Q: The target is a thiol:disulfide interchange protein from Vibrio: MSVLRRMTLLALPFFAAASFANVSSETQINKAELAERFAKLGLQVTDVVPADIKGLVEVQTNGGVLFASPDGEYFIAGSLYQLDDKGGYQDVIAQRQAPINAAKIDAMKDSVIEFKADNEKYVVTVFTDITCGYCVKLHRELQDYNDLGITVRYMAFPRQGPVGDVADQMASIWCADDPQAAMHDGKVNRKFPAKGDHFAQCQDTIQKHYMLGRELGISGTPAIFLPNGEMVGGYVPAEKLLQRLEQK

The starting minibinder is: SFTPAQQLGIYISDILDNGGKPPFPEDDDDSEDGRLRRRLRREAEEMARKYPPELARIIAQYLLQQ

Predicted structure:
């Protein structure tokens, strides 16, 4: 009885310690050393975890994700894609970010300009620049989206920056008594409302939308965000957008 | 308005999206704010040249949160 008890107690701590040590030594992570190395590049490391690629670590920073060797000698700045069996692929970090992006977009839903479908099935958010050719094309086709049950919410992304003539034109649209009519008139006819009494407040709205667009990683317009927070970059015709929304 | 760090992050992002060149005219405002924006623009151009584009984007995203 005492021999069995000693064997059981000794085996459990030794087995558990050996198992954890072996796993830890293969994926050993020195968070303090990695943080120190990346701090020399001006990056603040918030966590270091094993990467999806065995043998690498994922270095999480306030500005995004890097991949590195566990000793910090090498790093990769870029996207990590996971292949499927059919020749497709998914951006792993972007996929994880999508629900967070959806929440950020939803937090600003009270300041969008919405073109609501009569028989709404889906709501997409389109970051738009009033001067962008493909943004104007999307807007001219807006009824096609609505006819398929796709509601379009516009958010502002003046490509030349959050301050300037285009940003001010967009602010005047956002402050109009009828923002939908002003949006149409601005995109189609290049006519903009007068600056109203609350113009500075709408300039602030444009700046907040622009900042969100930068946080979401937008690099051009139009940028379409699906309800799940996934970004569809560039112009997509209504029928193809519906196919994407239905995931068939 | 934006902090200087946020303005720097915005400028870096704009430059990276425009093939390494600023997509906006140089600010000719002679005020203290205008001089600051010109300094931040020059710094952003240097950072976009100094770092690989993907690293520069991570830095820009960090600056946007300051």
């Amino acid at each position: 009885m005492s021999v069995l008890r000693r064997m059981t107690l000794l085996a459990l701590p030794f087995f558990a310690a050996a198992s954890f040590a072996n796993v830890s030594s293969e994926t050993q992570i020195n968070k303090a050393e990695l943080a120190e190395r990346f701090a020399k590049l001006g990056l603040q490391v918030t966590d270091v975890v094993p990467a999806d690629i065995k043998g690498l670590v994922e270095v999480q920073t306030n500005g995004g994700v890097l991949f590195a060797s566990p000793d910090g000698e090498y790093f990769i700045a870029g996207s990590l894609y996971q292949l499927d069996d059919k020749g497709g692929y998914q951006d792993v970090i972007a996929q994880r970010q999508a629900p967070i992006n959806a929440a950020k977009i939803d937090a600003m839903k009270d300041s969008v300009i919405e073109f609501k479908a009569d028989n709404e099935k889906y709501v997409v958010t389109v970051f738009t620049d009033i001067t962008c050719g493909y943004c104007v094309k999307l807007h001219r086709e807006l009824q096609d989206y609505n006819d398929l049950g796709i509601t379009v919410r516009y958010m502002a992304f003046p490509r030349q920056g959050p301050v300037g003539d285009v940003a001010d034109q967009m602010a005047s649209i956002w402050c109009a008594d009828d923002p939908q009519a002003a949006m149409h008139d601005g995109k189609v006819n290049r006519k903009f409302p007068a600056k109203g009494d609350h113009f500075a407040q709408c300039q602030d709205t444009i700046q907040k939308h622009y900042m969100l667009g930068r946080e979401l990683g937008i690099s051009g317009t139009p940028a379409i965000f699906l309800p799940n927070g996934e970004m569809v970059g560039g112009y997509v015709p209504a029928e193809k957008l519906l196919q994407r929304l239905e995931q068939k | 308005s934006f902090t200087p760090a946020q303005q720097l992050g915005i400028y870096i992002s704009d430059i990276l999206d425009n093939g390494g060149k600023p997509p906006f005219p140089e600010d000719d405002d002679d005020s203290e704010d205008g001089r600051l924006r010109r300094r931040l623009r020059r710094e952003a151009e240097e950072m976009a040249r100094k770092y690989p584009p993907e690293l520069a984007r991570i830095i820009a995203q960090y600056l946007l949160q300051q």

Every structure and outcome here is computed, and none is measured.

Say whether F to Y at binder position 2 raises binding.

A: It doesn't; predicted binding is flat, so F2 stays. Both rings reach from a loop to the target's P162, Q207 and M211. Tyrosine adds a hydrogen bond to the Q207 backbone, but some packing elsewhere is lost.

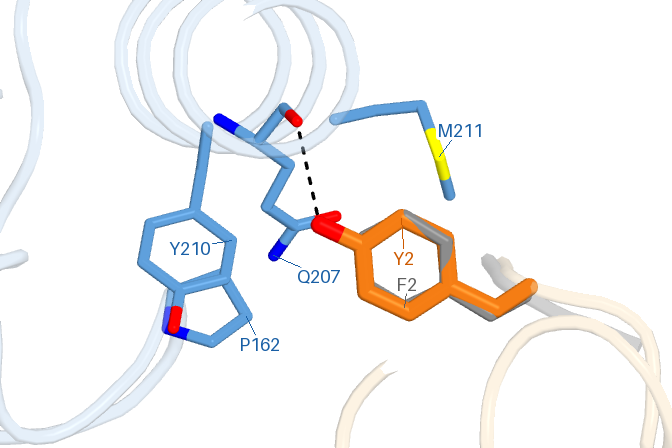
F to Y at position 2, with the old side chain gray, the new orange, and target P162, Q207, Y210 and M211 blue. The close-ups each come from a single predicted structure, whose polar contacts are dashed; the description keeps to bonds found in a majority of the models.

Q: Could I to Y at position 10, with Q to E at position 61, weaken the interaction?

A: Yes, it is predicted to weaken greatly. In the current lead, I10 in helix 1 meets target P162, Y210 and M211, while Q61 in helix 3 hydrogen-bonds to the backbone of target R214. The variant cannot be placed reliably; added bulk, added charge or both might be responsible.

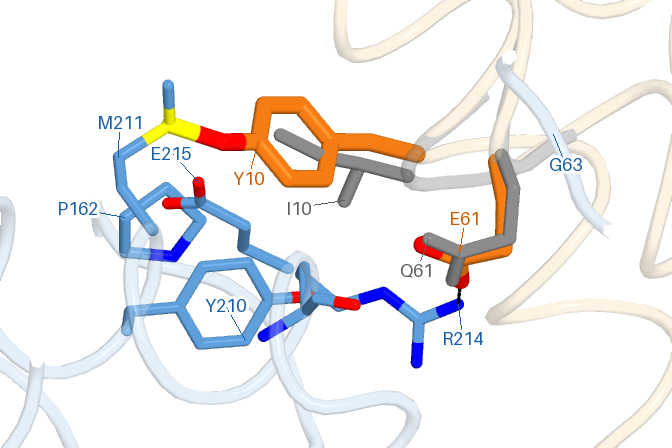
I to Y at position 10 and Q to E at position 61, with target G63, P162, Y210, M211 and R214.

Q: Tell me what L to A at position 55 does to affinity.

A: It lowers predicted affinity. L55 in helix 3 rests against target F75. Alanine is probably too short for that hydrophobic contact, though the variant's placement is uncertain.

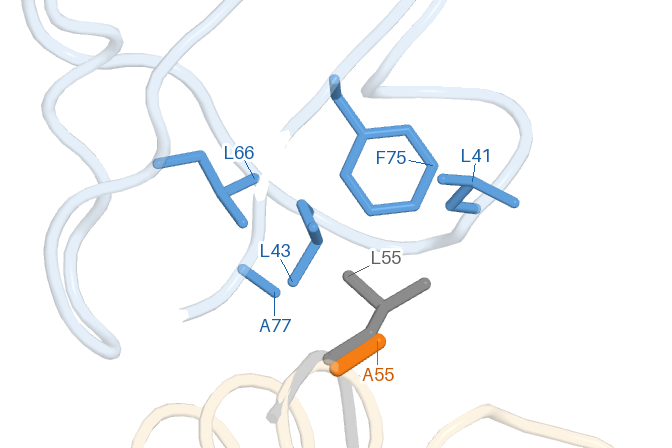
L to A at position 55, with target L43, L66 and F75.

Q: Would you expect F to W at position 2 to help this binder engage the target?

A: No, modelled engagement seems unaffected. The larger ring finds the same target residues, P162, Q207 and M211, and no new partner.

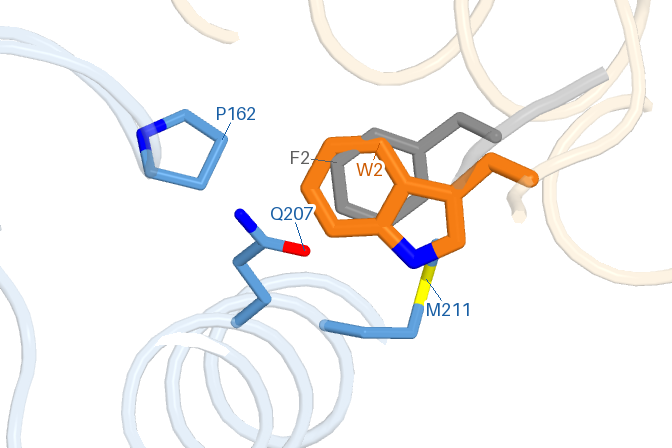
F to W at position 2, with target P162, Q207 and M211.

Q: Does F to K at position 2 weaken binding?

A: Yes, predicted binding falls, and no dependable bound arrangement emerges. Since the aromatic residues fare alike, the patch around target P162 and M211 probably prefers a ring to a flexible, charged chain.

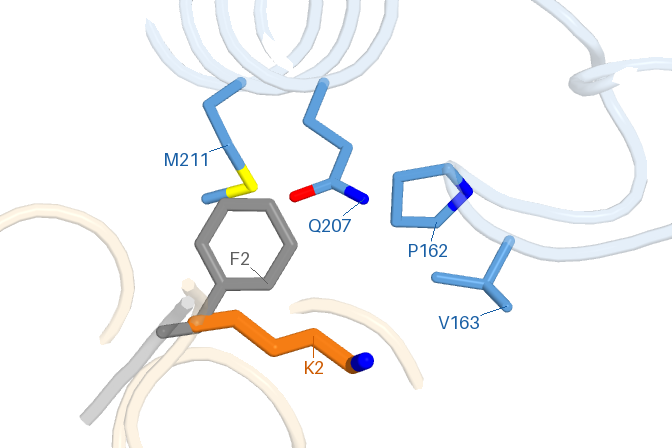
F to K at position 2, with target P162, V163, Q207 and M211.

Q: Say whether S to Q at position 13 raises binding.

A: It doesn't; computed binding is flat. S13 in helix 1 touches target R214, and glutamine adds hydrogen bonds to that arginine's side chain and backbone. However, binder I10 and D14 lose contact with target Y210, which may cancel the gain.

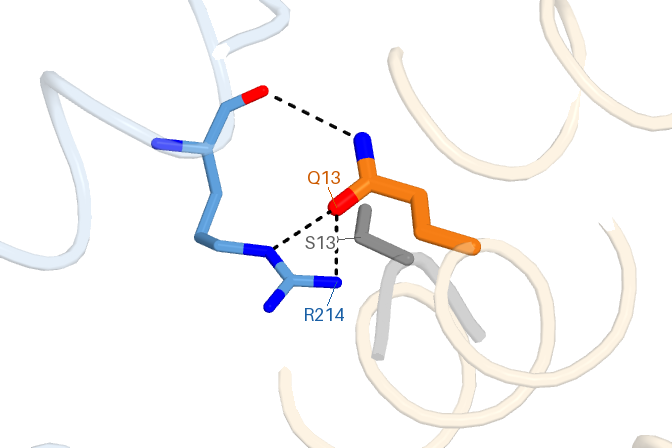
S to Q at position 13, with target R214.

Q: Could Y to I at position 62 weaken the interaction?

A: Unlikely; it is predicted to strengthen it, and this design becomes the current lead. Tyrosine in helix 3 lies against target Q44 and N62. Isoleucine keeps N62 and trades polar Q44 for L43, plausibly a better hydrophobic match. Binder L55 replaces I58 against L43, and binder F24 reaches target Q160.

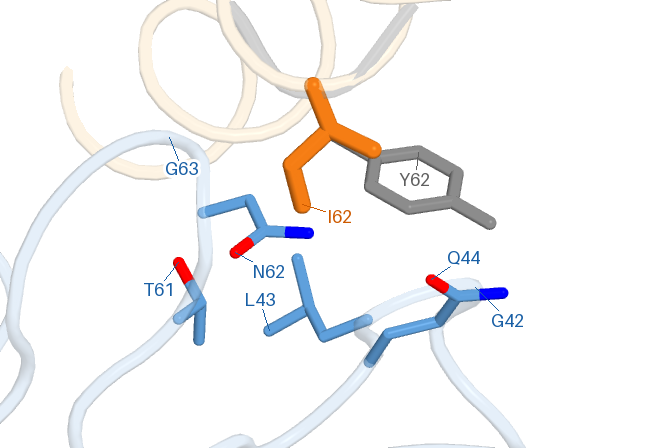
Y to I at position 62, with target L43, Q44 and N62.

Q: Tell me what E to L at position 54 does to affinity.

A: It lowers predicted affinity sharply. E54 in helix 3 sits against target loop residues A77 and G78, and the variant has no trustworthy placement. The glutamate shows no salt bridge, so its contacts don't explain so large a loss.

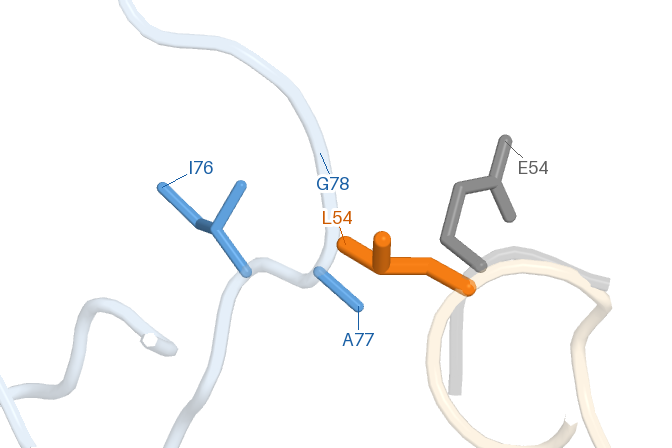
E to L at position 54, laid onto the earlier design's pose, with target I76, A77 and G78.

Q: Would you expect S to A at position 13 to help engagement?

A: No, predicted engagement is about the same. Alanine still touches target R214, suggesting that the serine hydroxyl contributes little.

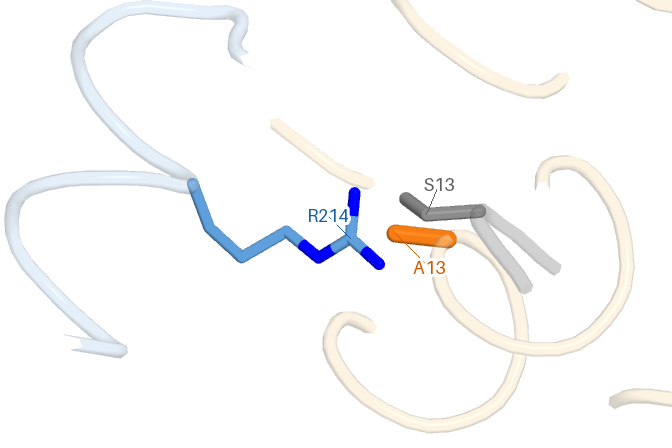
S to A at position 13, with target R214.

Q: Does S to Q at position 1, with L to I at position 64, weaken binding?

A: No, modelled binding looks unaffected, and neither mutation is kept. Position 1 only grazes target Q207 either way. Position 64 in helix 3 keeps target R214 but exchanges M211 for E215, and gains and losses elsewhere may balance.

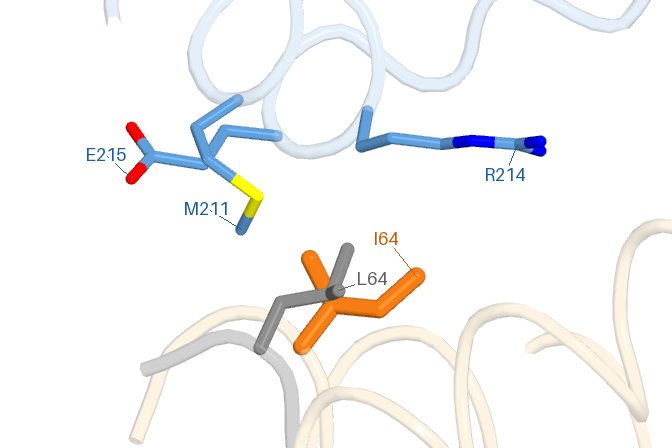
L to I at position 64, with target M211, R214 and E215.

Q: Say whether F to G at position 24, with Y to R at position 51, raises binding.

A: It doesn't; it lowers predicted binding. Both are loop positions. Glycine gives up the contact with target Q160, while arginine hydrogen-bonds to the backbone of target L41, which tyrosine only brushes. Binder I62 also loses target L43, and binder R57 nears the similarly positive target R214. Either mutation could be responsible.

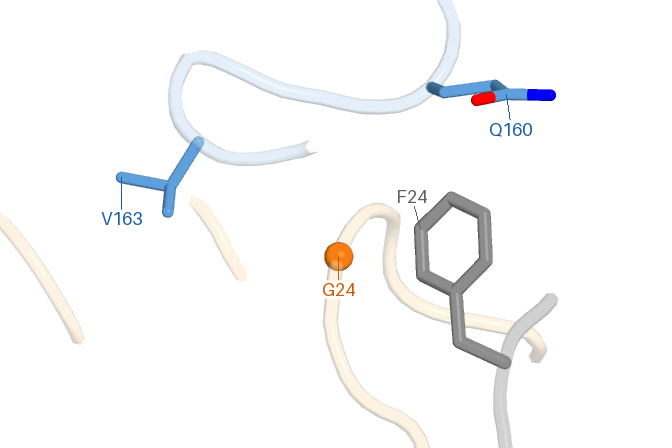
F to G at position 24, with the old binder laid onto the new pose, beside target Q160 and V163.

Q: Could S to L at position 13, with F to Y at position 24, weaken the interaction?

A: Unlikely; it is predicted to strengthen it greatly, and both mutations join I62 in the current lead. L13 keeps the contact with target R214, perhaps covering more of its hydrocarbon stem, while Y24 loses target Q160 and has no steady partner. Neither mutation is tried alone, so the credit cannot be divided.

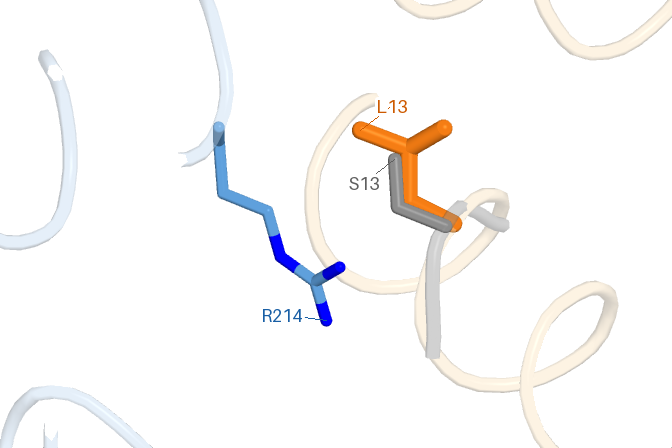
S to L at position 13, with target R214.

Q: Tell me what L to M at position 55, with I to W at position 59, does to affinity.

A: The pair lowers computed affinity. In the current lead, L55 touches target L43, L66 and F75; methionine retains only F75. Nearby I59 skims target L41 and L43, whereas tryptophan leans on L41 and hydrogen-bonds to its backbone. Lost packing may outweigh that gain, or the bulky ring may itself be costly.

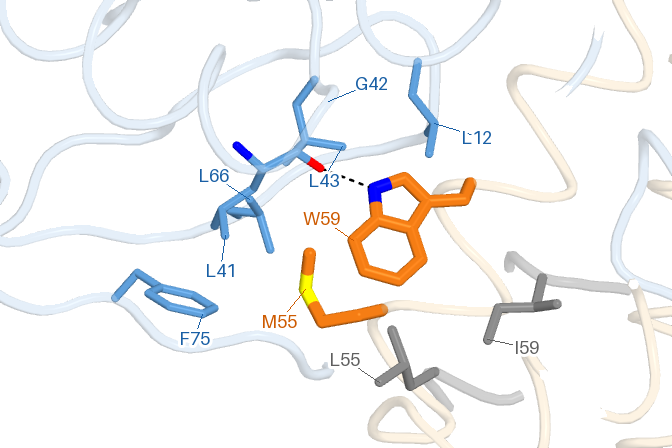
L to M at position 55 and I to W at position 59, with target L41, L43, L66 and F75.

Q: Would you expect S to N at position 1, with Q to I at position 65, to help engagement?

A: No, the pair is expected to hinder it. Binder N1 gains a hydrogen bond from its backbone to target Q207. In helix 3, I65 still touches target N62 but cannot make glutamine's hydrogen bond to its backbone. That loss is a plausible cause, though it isn't isolated.

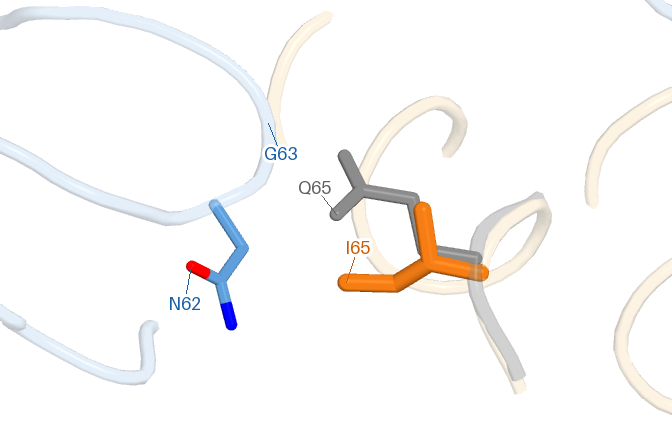
Q to I at position 65, with target N62 and G63.

Q: Does F to S at position 2 weaken binding?

A: Yes, predicted binding weakens. Serine loses the ring's contacts with target P162, Q207 and M211, and binder L64 also leaves M211. A small polar residue apparently cannot cover this patch.

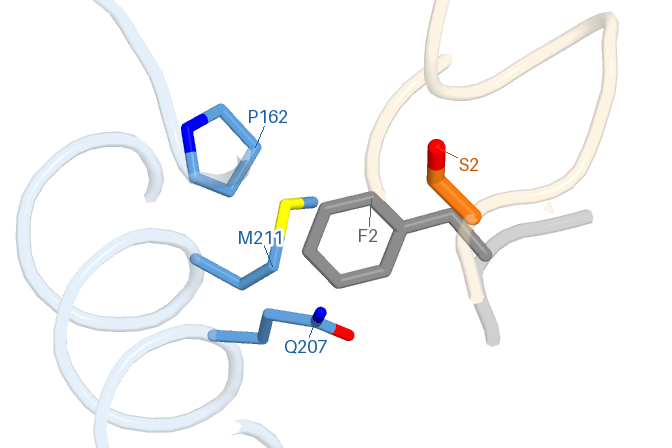
F to S at position 2, with target P162, Q207 and M211.

Q: Say whether D to L at position 14 raises binding.

A: It does in the prediction, making this design the current lead. Aspartate in helix 1 forms a salt bridge with target R214. Leucine instead settles against target Q160 and G161, and binder I10 regains target P162. Covering this loop may be worth more than a salt bridge, whose partners must shed water to pair.

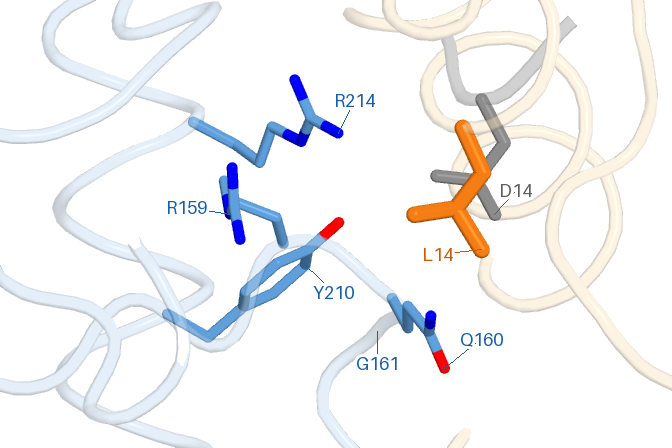
D to L at position 14, with target Q160, G161, Y210 and R214.

Q: Could Q to M at position 61 weaken the interaction?

A: Unlikely; it is predicted to stay similar, so Q61 remains. Both residues touch target G63. Methionine replaces the hydrogen bond to the target's R214 backbone with packing against that residue, apparently an even trade.

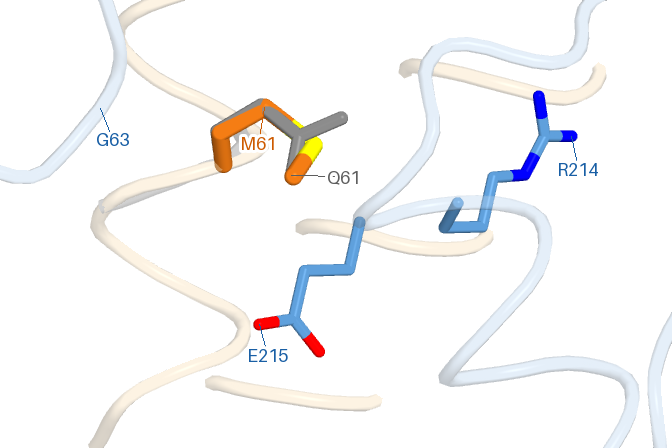
Q to M at position 61, with target G63, R214 and E215.

Q: Which design is best overall?

A: The one combining S to L at position 13, D to L at position 14, F to Y at position 24 and Y to I at position 62. It is predicted to bind far better than the start, with a confidently modelled interface: SFTPAQQLGIYILLILDNGGKPPYPEDDDDSEDGRLRRRLRREAEEMARKYPPELARIIAQILLQQ

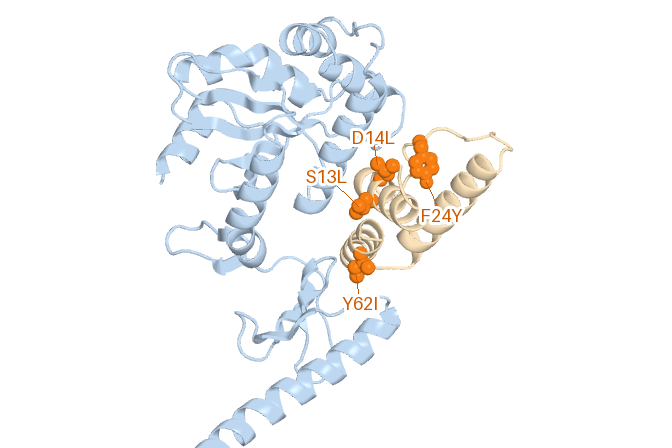
The whole final complex, with the target pale blue, the binder pale orange and side chains that differ from the start as orange spheres.

Q: What does this target want from a binder?

A: The predictions favor hydrophobic cover on two patches. Around target P162 and M211, they favor an aromatic residue at binder position 2, with I10 alongside and leucine at 14 against the neighboring loop. Around target L43, L66 and F75, they favor branched aliphatic residues, as in binder L55, I58 and I62.

Target R214 is flanked by binder L13 and L64 and forms a salt bridge with binder D17, although D17, like I58, is never varied, and the gain with L13 comes only together with Y24. The predictions also favor keeping glutamate at 54 and probably glutamine at 65, while position 61 accepts glutamine or methionine.

They disfavor lysine or serine at 2, leucine at 54 and alanine at 55. The other losses are known only in pairs: Y10 with E61, G24 with R51, M55 with W59, and N1 with I65. An added hydrogen bond alone is no assurance of better predicted binding.